Interviewer: The target is a WYL domain-containing protein from Verrucomicrobiaceae: MQTPASLAAIRNTITKRRRARFIYERHTAVVADLYLLGHARRTSAYIVVAWCHAPEWGWRVLRFSEIRDFETTGPVDVLRGDFDPYDKGIMMIDTQIGNVIGVRRA

The starting nanobody, numbered sequentially along its chain, is: QVQLQESGGGLVQAGGSLRLSCAASAAIFRIHSMGWYRQAPGKERAAAAAASTGGNTYAADSVKGRFTISRDNAKNTVYLQMNSLKPEDTAVYYCAAYIFEEDSRNYWGQGTQVTVSS

Folding the sequences together gives this model.
Amino acid sequence: MQTPASLAAIRNTITKRRRARFIYERHTAVVADLYLLGHARRTSAYIVVAWCHAPEWGWRVLRFSEIRDFETTGPVDVLRGDFDPYDKGIMMIDTQIGNVIGVRRA
Amino acid sequence: QVQLQESGGGLVQAGGSLRLSCAASAAIFRIHSMGWYRQAPGKERAAAAAASTGGNTYAADSVKGRFTISRDNAKNTVYLQMNSLKPEDTAVYYCAAYIFEEDSRNYWGQGTQVTVSS
Repeated sequence: MQTPASLAAIRNTITKRRRARFIYERHTAVVADLYLLGHARRTSAYIVVAWCHAPEWGWRVLRFSEIRDFETTGPVDVLRGDFDPYDKGIMMIDTQIGNVIGVRRA
Repeated sequence: QVQLQESGGGLVQAGGSLRLSCAASAAIFRIHSMGWYRQAPGKERAAAAAASTGGNTYAADSVKGRFTISRDNAKNTVYLQMNSLKPEDTAVYYCAAYIFEEDSRNYWGQGTQVTVSS
């Protein structure tokens, strides 16, 4: 039996910079670092922007409703500077990871 | 049907330079952030450098000052200039394109081998 993740758990994981482990879309075990909880532009659904270590998906936009059996496992050691919270696919931000810097030089 | 095409890999002596190129379709290049990722034998794939469509750039600490990423919008191409190469830079280098949008997936190139001999 799989337990749905809570928004509070997702928010806390992002804020505290913790690596997470969960089941995605009922079958896939995922280990990822979470960067943003927000709403998708097209559907208004809650989404999580994550860097997925296992599977080696890299950047992925996950539907919050498909995240189950969520737990934190350890710290996020290295923040990825290629995260861009102003990407065109993100409309409304609930929570984002702090001190993530993509700085344009003039 | 290749969406991203890497080129420029090869064998080079330590201290040498290579320039990697990644040509993308116009549709992908126009709206995606682009990056270079590398995977050494027995290790996880890791980001080396990336550039957003807005001009923000990133370089991993292990390559800062040695690797430079650039985008050529006219050619729909992203480059990775690799200078002062070290044996530990030996890896398969992958070009990737990503956008943070629901139902989007990353595009990955097939990879190009870079081997740095001591």

Designer: All structures and effects on binding here are model predictions, with no assay behind them.

Interviewer: What does the first mutant, S33N+E101M, do?

Designer: The binder's Ser33 in CDR1 grazes target Asp87, and Glu101 in CDR3 brushes target Val61 and Gly89. The predicted effect is negative. The model cannot place the mutant reliably, and such faint original contacts don't explain why. The starting design remains the running best.

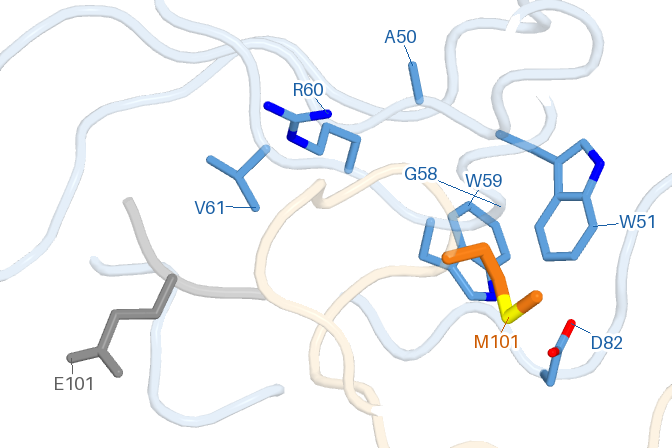
E101M is overlaid on the earlier pose, with the old side chain gray, the new one orange and target residues, including Trp59, Arg60 and Val61, blue. Throughout, dashed lines are the polar contacts of just the one model drawn; the description keeps to bonds found in a majority of the models.

Interviewer: And H32Y+T53R?

Designer: Neither His32 in CDR1 nor Thr53 in CDR2 has a lasting contact with the target. The predicted effect is strongly positive, and this becomes the running best. Tyr32 still makes no stable contact, but Arg53 forms a salt bridge with target Asp87. The binder's Asp103 also loses its salt bridge to target Arg42, gains hydrogen bonds to Tyr24 and the Val61 backbone, and nears the like-charged Glu25. The new charge pair probably helps, though the substitutions come together.

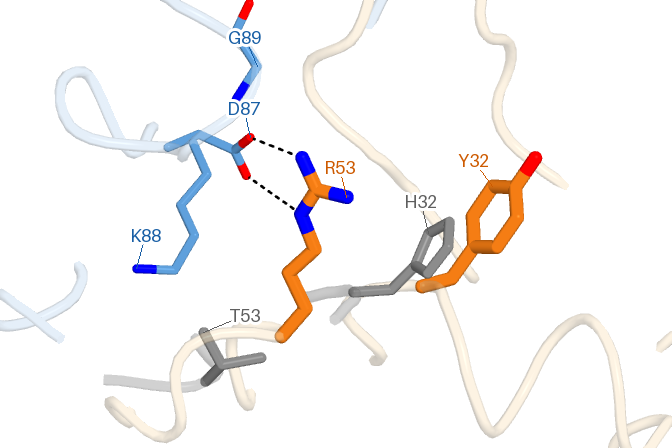
H32Y+T53R is shown with target Asp87, Lys88 and Gly89.

Interviewer: With those carried forward, what about N106W?

Designer: Asn106, in CDR3, rests against target Trp59. Here the predicted effect is large and negative. No dependable pose emerges, perhaps because tryptophan is too bulky to fit beside that ring.

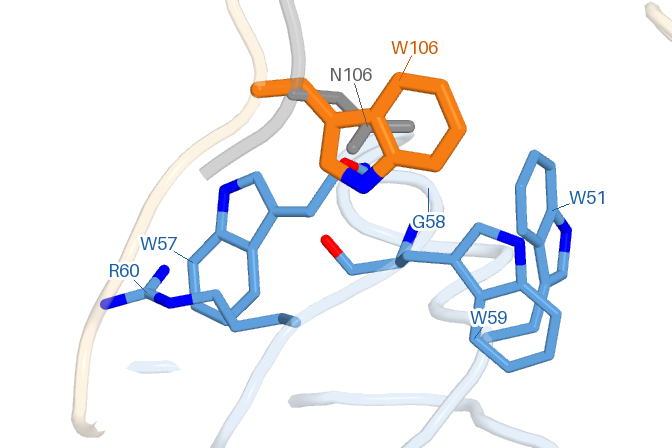
N106W is shown with target Trp51, Trp57 and Trp59.

Interviewer: How does R53D+N106R fare?

Designer: It replaces both the arginine paired with target Asp87 and the asparagine lying on target Trp59. The predicted effect is strongly negative, and the binder's placement is uncertain. Asp53 would face another negative charge, a plausible cause, but Arg106 may contribute too.

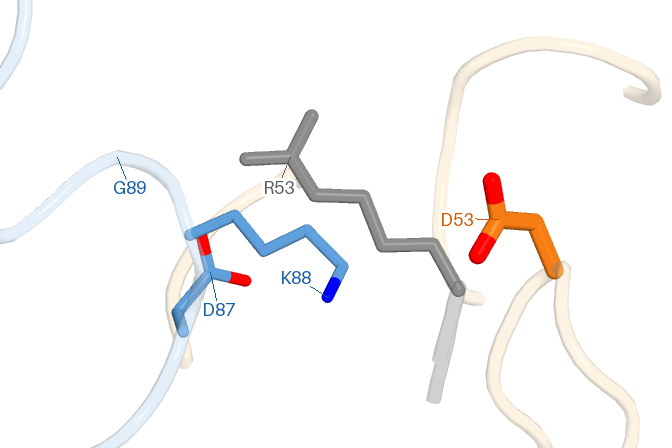
R53D is overlaid on the earlier pose, near target Asp87, Lys88 and Gly89.

Interviewer: What about R53L alone?

Designer: Again the starting point is Arg53's salt bridge to target Asp87. This mutant has a large negative predicted effect, with no trustworthy pose. Leucine cannot pair with a carboxylate, which suggests the charge matters. Since the original threonine does allow a pose, a greasy side chain may also be unwelcome in this polar spot.

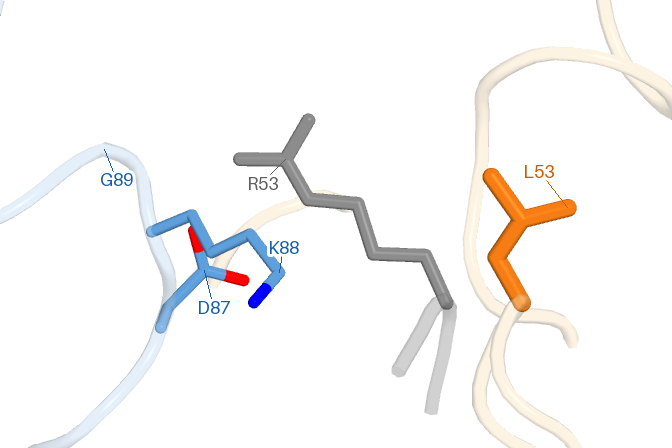
R53L is overlaid on the earlier pose, beside target Asp87 and Lys88.

Interviewer: What happens with N106L?

Designer: It replaces the asparagine against target Trp59. The predicted effect is positive, giving a new running best. Leu106 nestles against target Trp51, Gly58 and Trp59, and its backbone hydrogen-bonds to that of Trp59. Elsewhere, the binder's Tyr37, Ser52 and Glu101 gain contacts with target Trp59, Asp84 and Gly89 respectively, while Asp103 loses some of its own. A medium-sized hydrophobic side chain seems to suit this aromatic patch, covering the rings without crowding them.

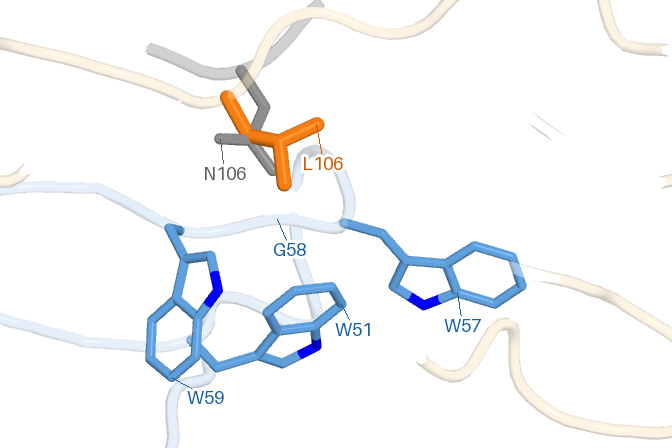
N106L is shown with target Trp51, Gly58 and Trp59.

Interviewer: From that design, what does S104G+L106N do?

Designer: Ser104 in CDR3 shares a backbone hydrogen bond with target Val61, and Leu106 has the contacts just described. The predicted effect comes out negative. Gly104 loses that bond and only skims target Arg60, while Asn106 keeps Gly58 and Trp59 but not Trp51. The binder's Phe100 also leaves target Ile90. Undoing the leucine probably costs something, and glycine may loosen the loop.

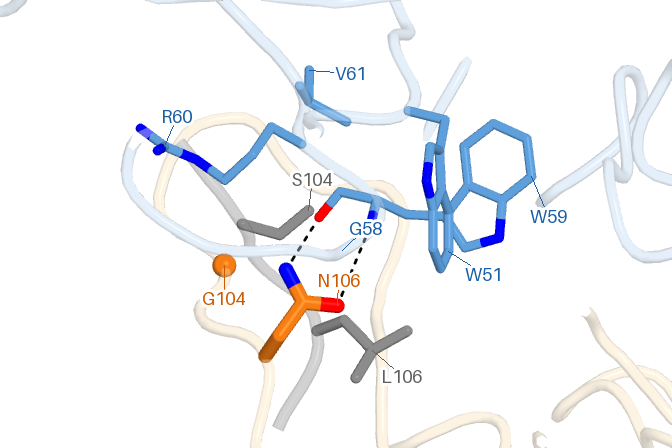
S104G+L106N is shown with target Trp51, Trp59, Arg60 and Val61.

Interviewer: And A50N?

Designer: Ala50, in CDR2, just reaches target Asp82. The predicted effect is markedly negative. Asn50 presses against Asp82, and the binder's Arg45 gains a salt bridge to target Glu56, but Ser52 no longer lies against target Asp84. The larger side chain may nudge CDR2 out of place, though the contacts hardly explain so large a loss.

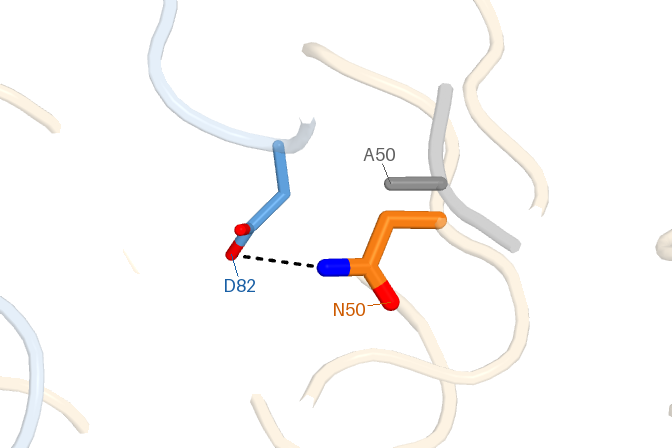
A50N is shown with target Asp82.

Interviewer: What comes of Y58W+E101D?

Designer: Tyr58 in CDR2 lies over target Gly81 and Asp82, and Glu101 sits against target Gly89. Together the substitutions have a large negative predicted effect, and the model settles on no pose. A bigger ring might fit that loop poorly, or the shorter acid might be responsible; this mutant cannot separate them.

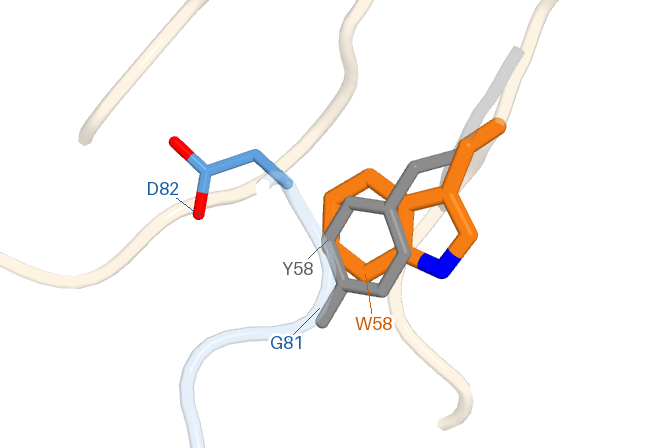
Y58W is overlaid on the earlier pose, with target Gly81 and Asp82.

Interviewer: How about S52N+L106Y?

Designer: Ser52 in CDR2 touches and hydrogen-bonds to target Asp84, while Leu106 covers target Trp51, Gly58 and Trp59. The predicted effect is strongly negative, with no reliable placement. Given the tryptophan result, I suspect an aromatic ring is too big at 106, but tyrosine is not isolated here.

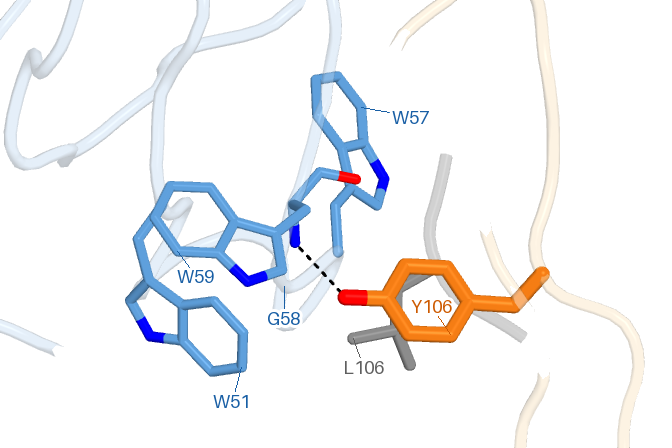
L106Y is shown with target Trp51, Trp57 and Trp59.

Interviewer: And E101D+L106N?

Designer: That alters the glutamate beside target Gly89 and the leucine on the tryptophan patch. Their predicted effect is negative, and large. Asp101 merely brushes target Val61, and Asn106 hydrogen-bonds to the backbone of target Trp57 and Trp59 without leucine's hydrophobic contacts. The binder's Tyr37 also loses its hydrogen bond to Trp59. Both substitutions may contribute.

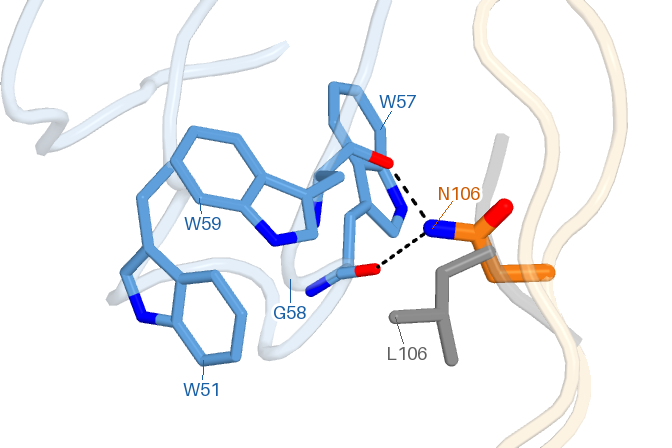
L106N is shown with target Trp51, Trp57, Gly58 and Trp59.

Interviewer: What does R53I do?

Designer: In the running best, Arg53 pairs with target Asp87 and leans on Lys88. The substitution has a strongly negative predicted effect, leaving the pose unresolved. Like leucine, isoleucine offers these charged residues only hydrocarbon, which again points to a need for arginine's charge and reach.

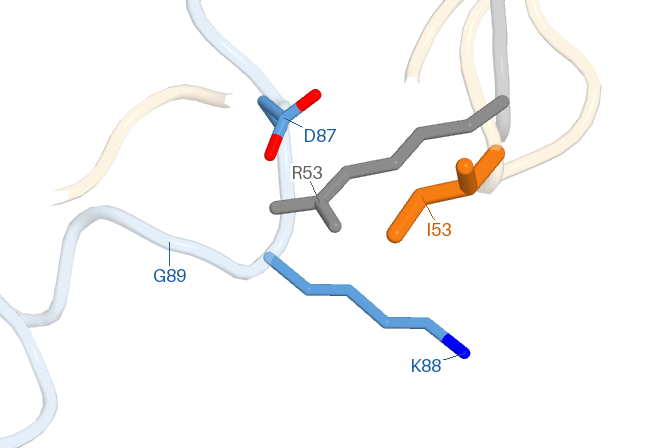
R53I is shown with target Asp87, Lys88 and Gly89.

Interviewer: And E101D by itself?

Designer: Glu101's contact is with target Gly89. The predicted effect is sharply negative, and no convincing pose remains. Aspartate keeps the charge but is one carbon shorter, so reach or loop shape may matter, although so modest a contact doesn't account for the size. This substitution could be enough to explain the losses in both earlier mutants containing it.

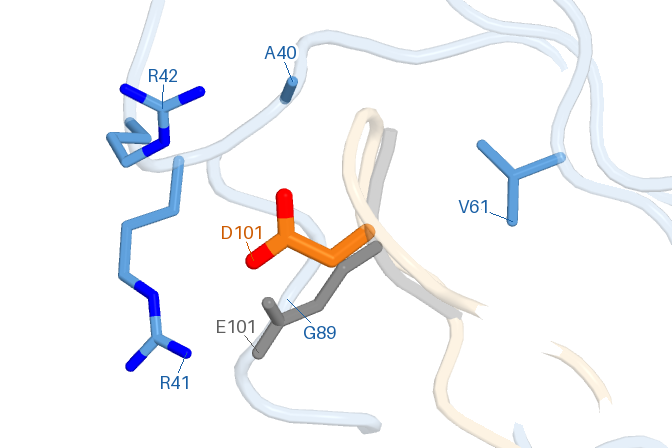
E101D is shown with target Arg42, Val61 and Gly89.

Interviewer: What about S33G+Y58F?

Designer: Ser33 lightly touches target Asp87, and Tyr58 covers target Gly81 and Asp82. For this pair the predicted effect is large and negative. Phe58 keeps both contacts, while Gly33 holds none. The binder's Arg53, Tyr98 and Phe100 lose contact with target Lys88, Trp59 and Ile90 respectively. Added flexibility at 33 or the missing hydroxyl at 58 could be unsettling the wider interface.

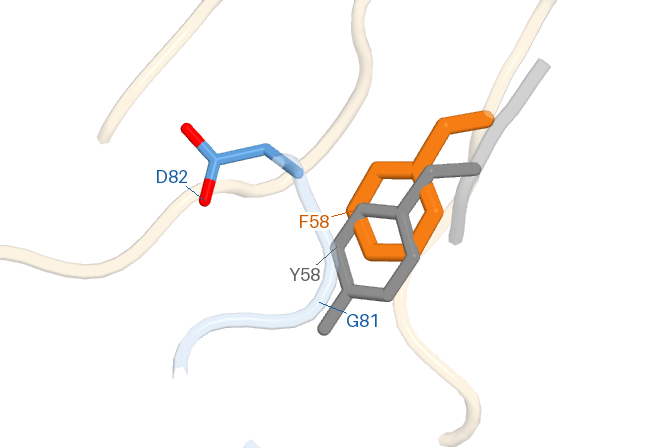
Y58F is shown with target Gly81 and Asp82.

Interviewer: How does Y58E+R105H turn out?

Designer: Besides Tyr58 on that loop, it changes Arg105 in CDR3, which skims target Glu56, Trp59 and Arg60. The predicted effect is heavily negative, and the model cannot position the binder with confidence. Glu58 would remove the ring and put an acid beside target Asp82, a plausible repulsion, but the histidine's share is unknown.

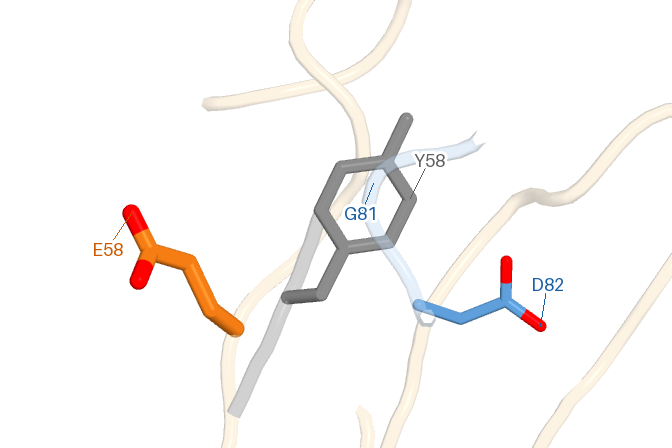
Y58E is overlaid on the earlier pose, near target Gly81 and Asp82.

Interviewer: And S52N+G54S?

Designer: Ser52 hydrogen-bonds to target Asp84, while Gly54, also in CDR2, has no consistent partner. The predicted effect is positive, and this becomes the running best. Asn52 stays against Asp84 and hydrogen-bonds to the backbone of target Asp82. Ser54 takes over the hydrogen bond to Asp84 and touches target Tyr86, while Arg53 settles closer on Asp87. Small hydrogen-bond donors seem to suit this acidic loop, though neither substitution can claim the gain alone. Asn52's presence here also strengthens the suspicion that Tyr106 causes the loss in S52N+L106Y.

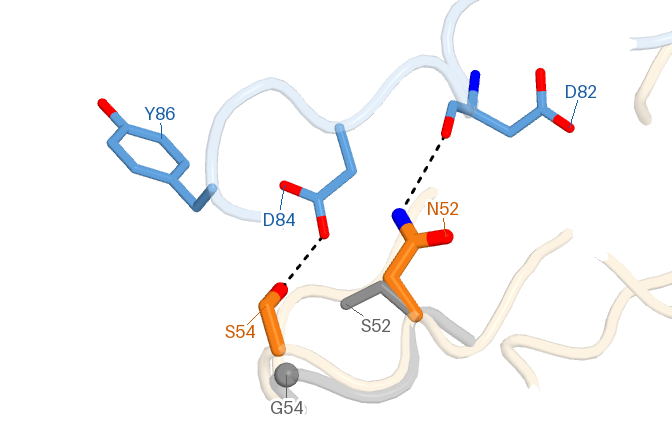
S52N+G54S is shown with target Asp82, Asp84 and Tyr86.

Interviewer: Which design is best overall?

Designer: That one, carrying H32Y+S52N+T53R+G54S+N106L. It has a confidently modelled interface and is predicted to bind far better than the start.

Its sequence is: QVQLQESGGGLVQAGGSLRLSCAASAAIFRIYSMGWYRQAPGKERAAAAAANRSGNTYAADSVKGRFTISRDNAKNTVYLQMNSLKPEDTAVYYCAAYIFEEDSRLYWGQGTQVTVSS

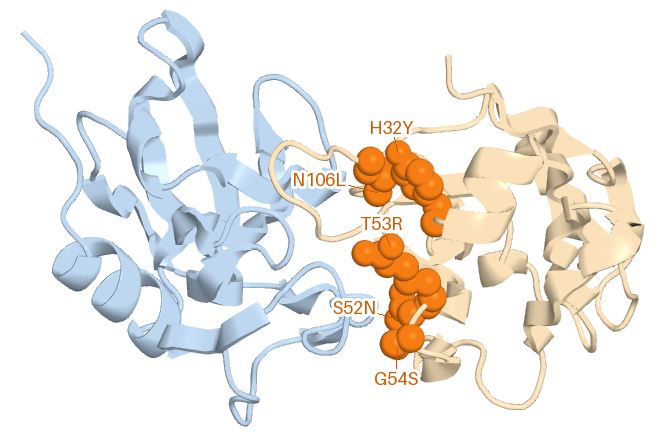
The final complex shows the target in pale blue and the binder in pale orange, with side chains that differ from the start as orange spheres.

Interviewer: So what does this target want from a binder?

Designer: The predictions favor complementing two surfaces. The target's acidic loop, from Asp82 to Asp87, is best met by arginine at binder position 53, small polar donors at 52 and 54, alanine at 50 and tyrosine at 58.

The target's strands around Trp51, Trp59 and Val61 favor hydrophobic cover and backbone pairing. Leucine is the best residue tried at binder position 106, with Tyr37, Tyr98 and Trp108 also on those tryptophans. The binder's Phe100 spans both surfaces, reaching target Val49, Trp59, Phe83 and Ile90. Binder Asp103 and Ser104 bond to the Val61 backbone, and Glu102 to target Thr43. Several of these binder residues, including Phe100, are never varied, so their importance is inferred from contacts alone.

The predictions disfavor hydrophobic residues at binder position 53, bulky aromatics at 106, asparagine at 50 and shortening Glu101. Acids facing the acidic loop, and glycine at 33 or 104, also look unfavorable, though that evidence comes only from paired substitutions.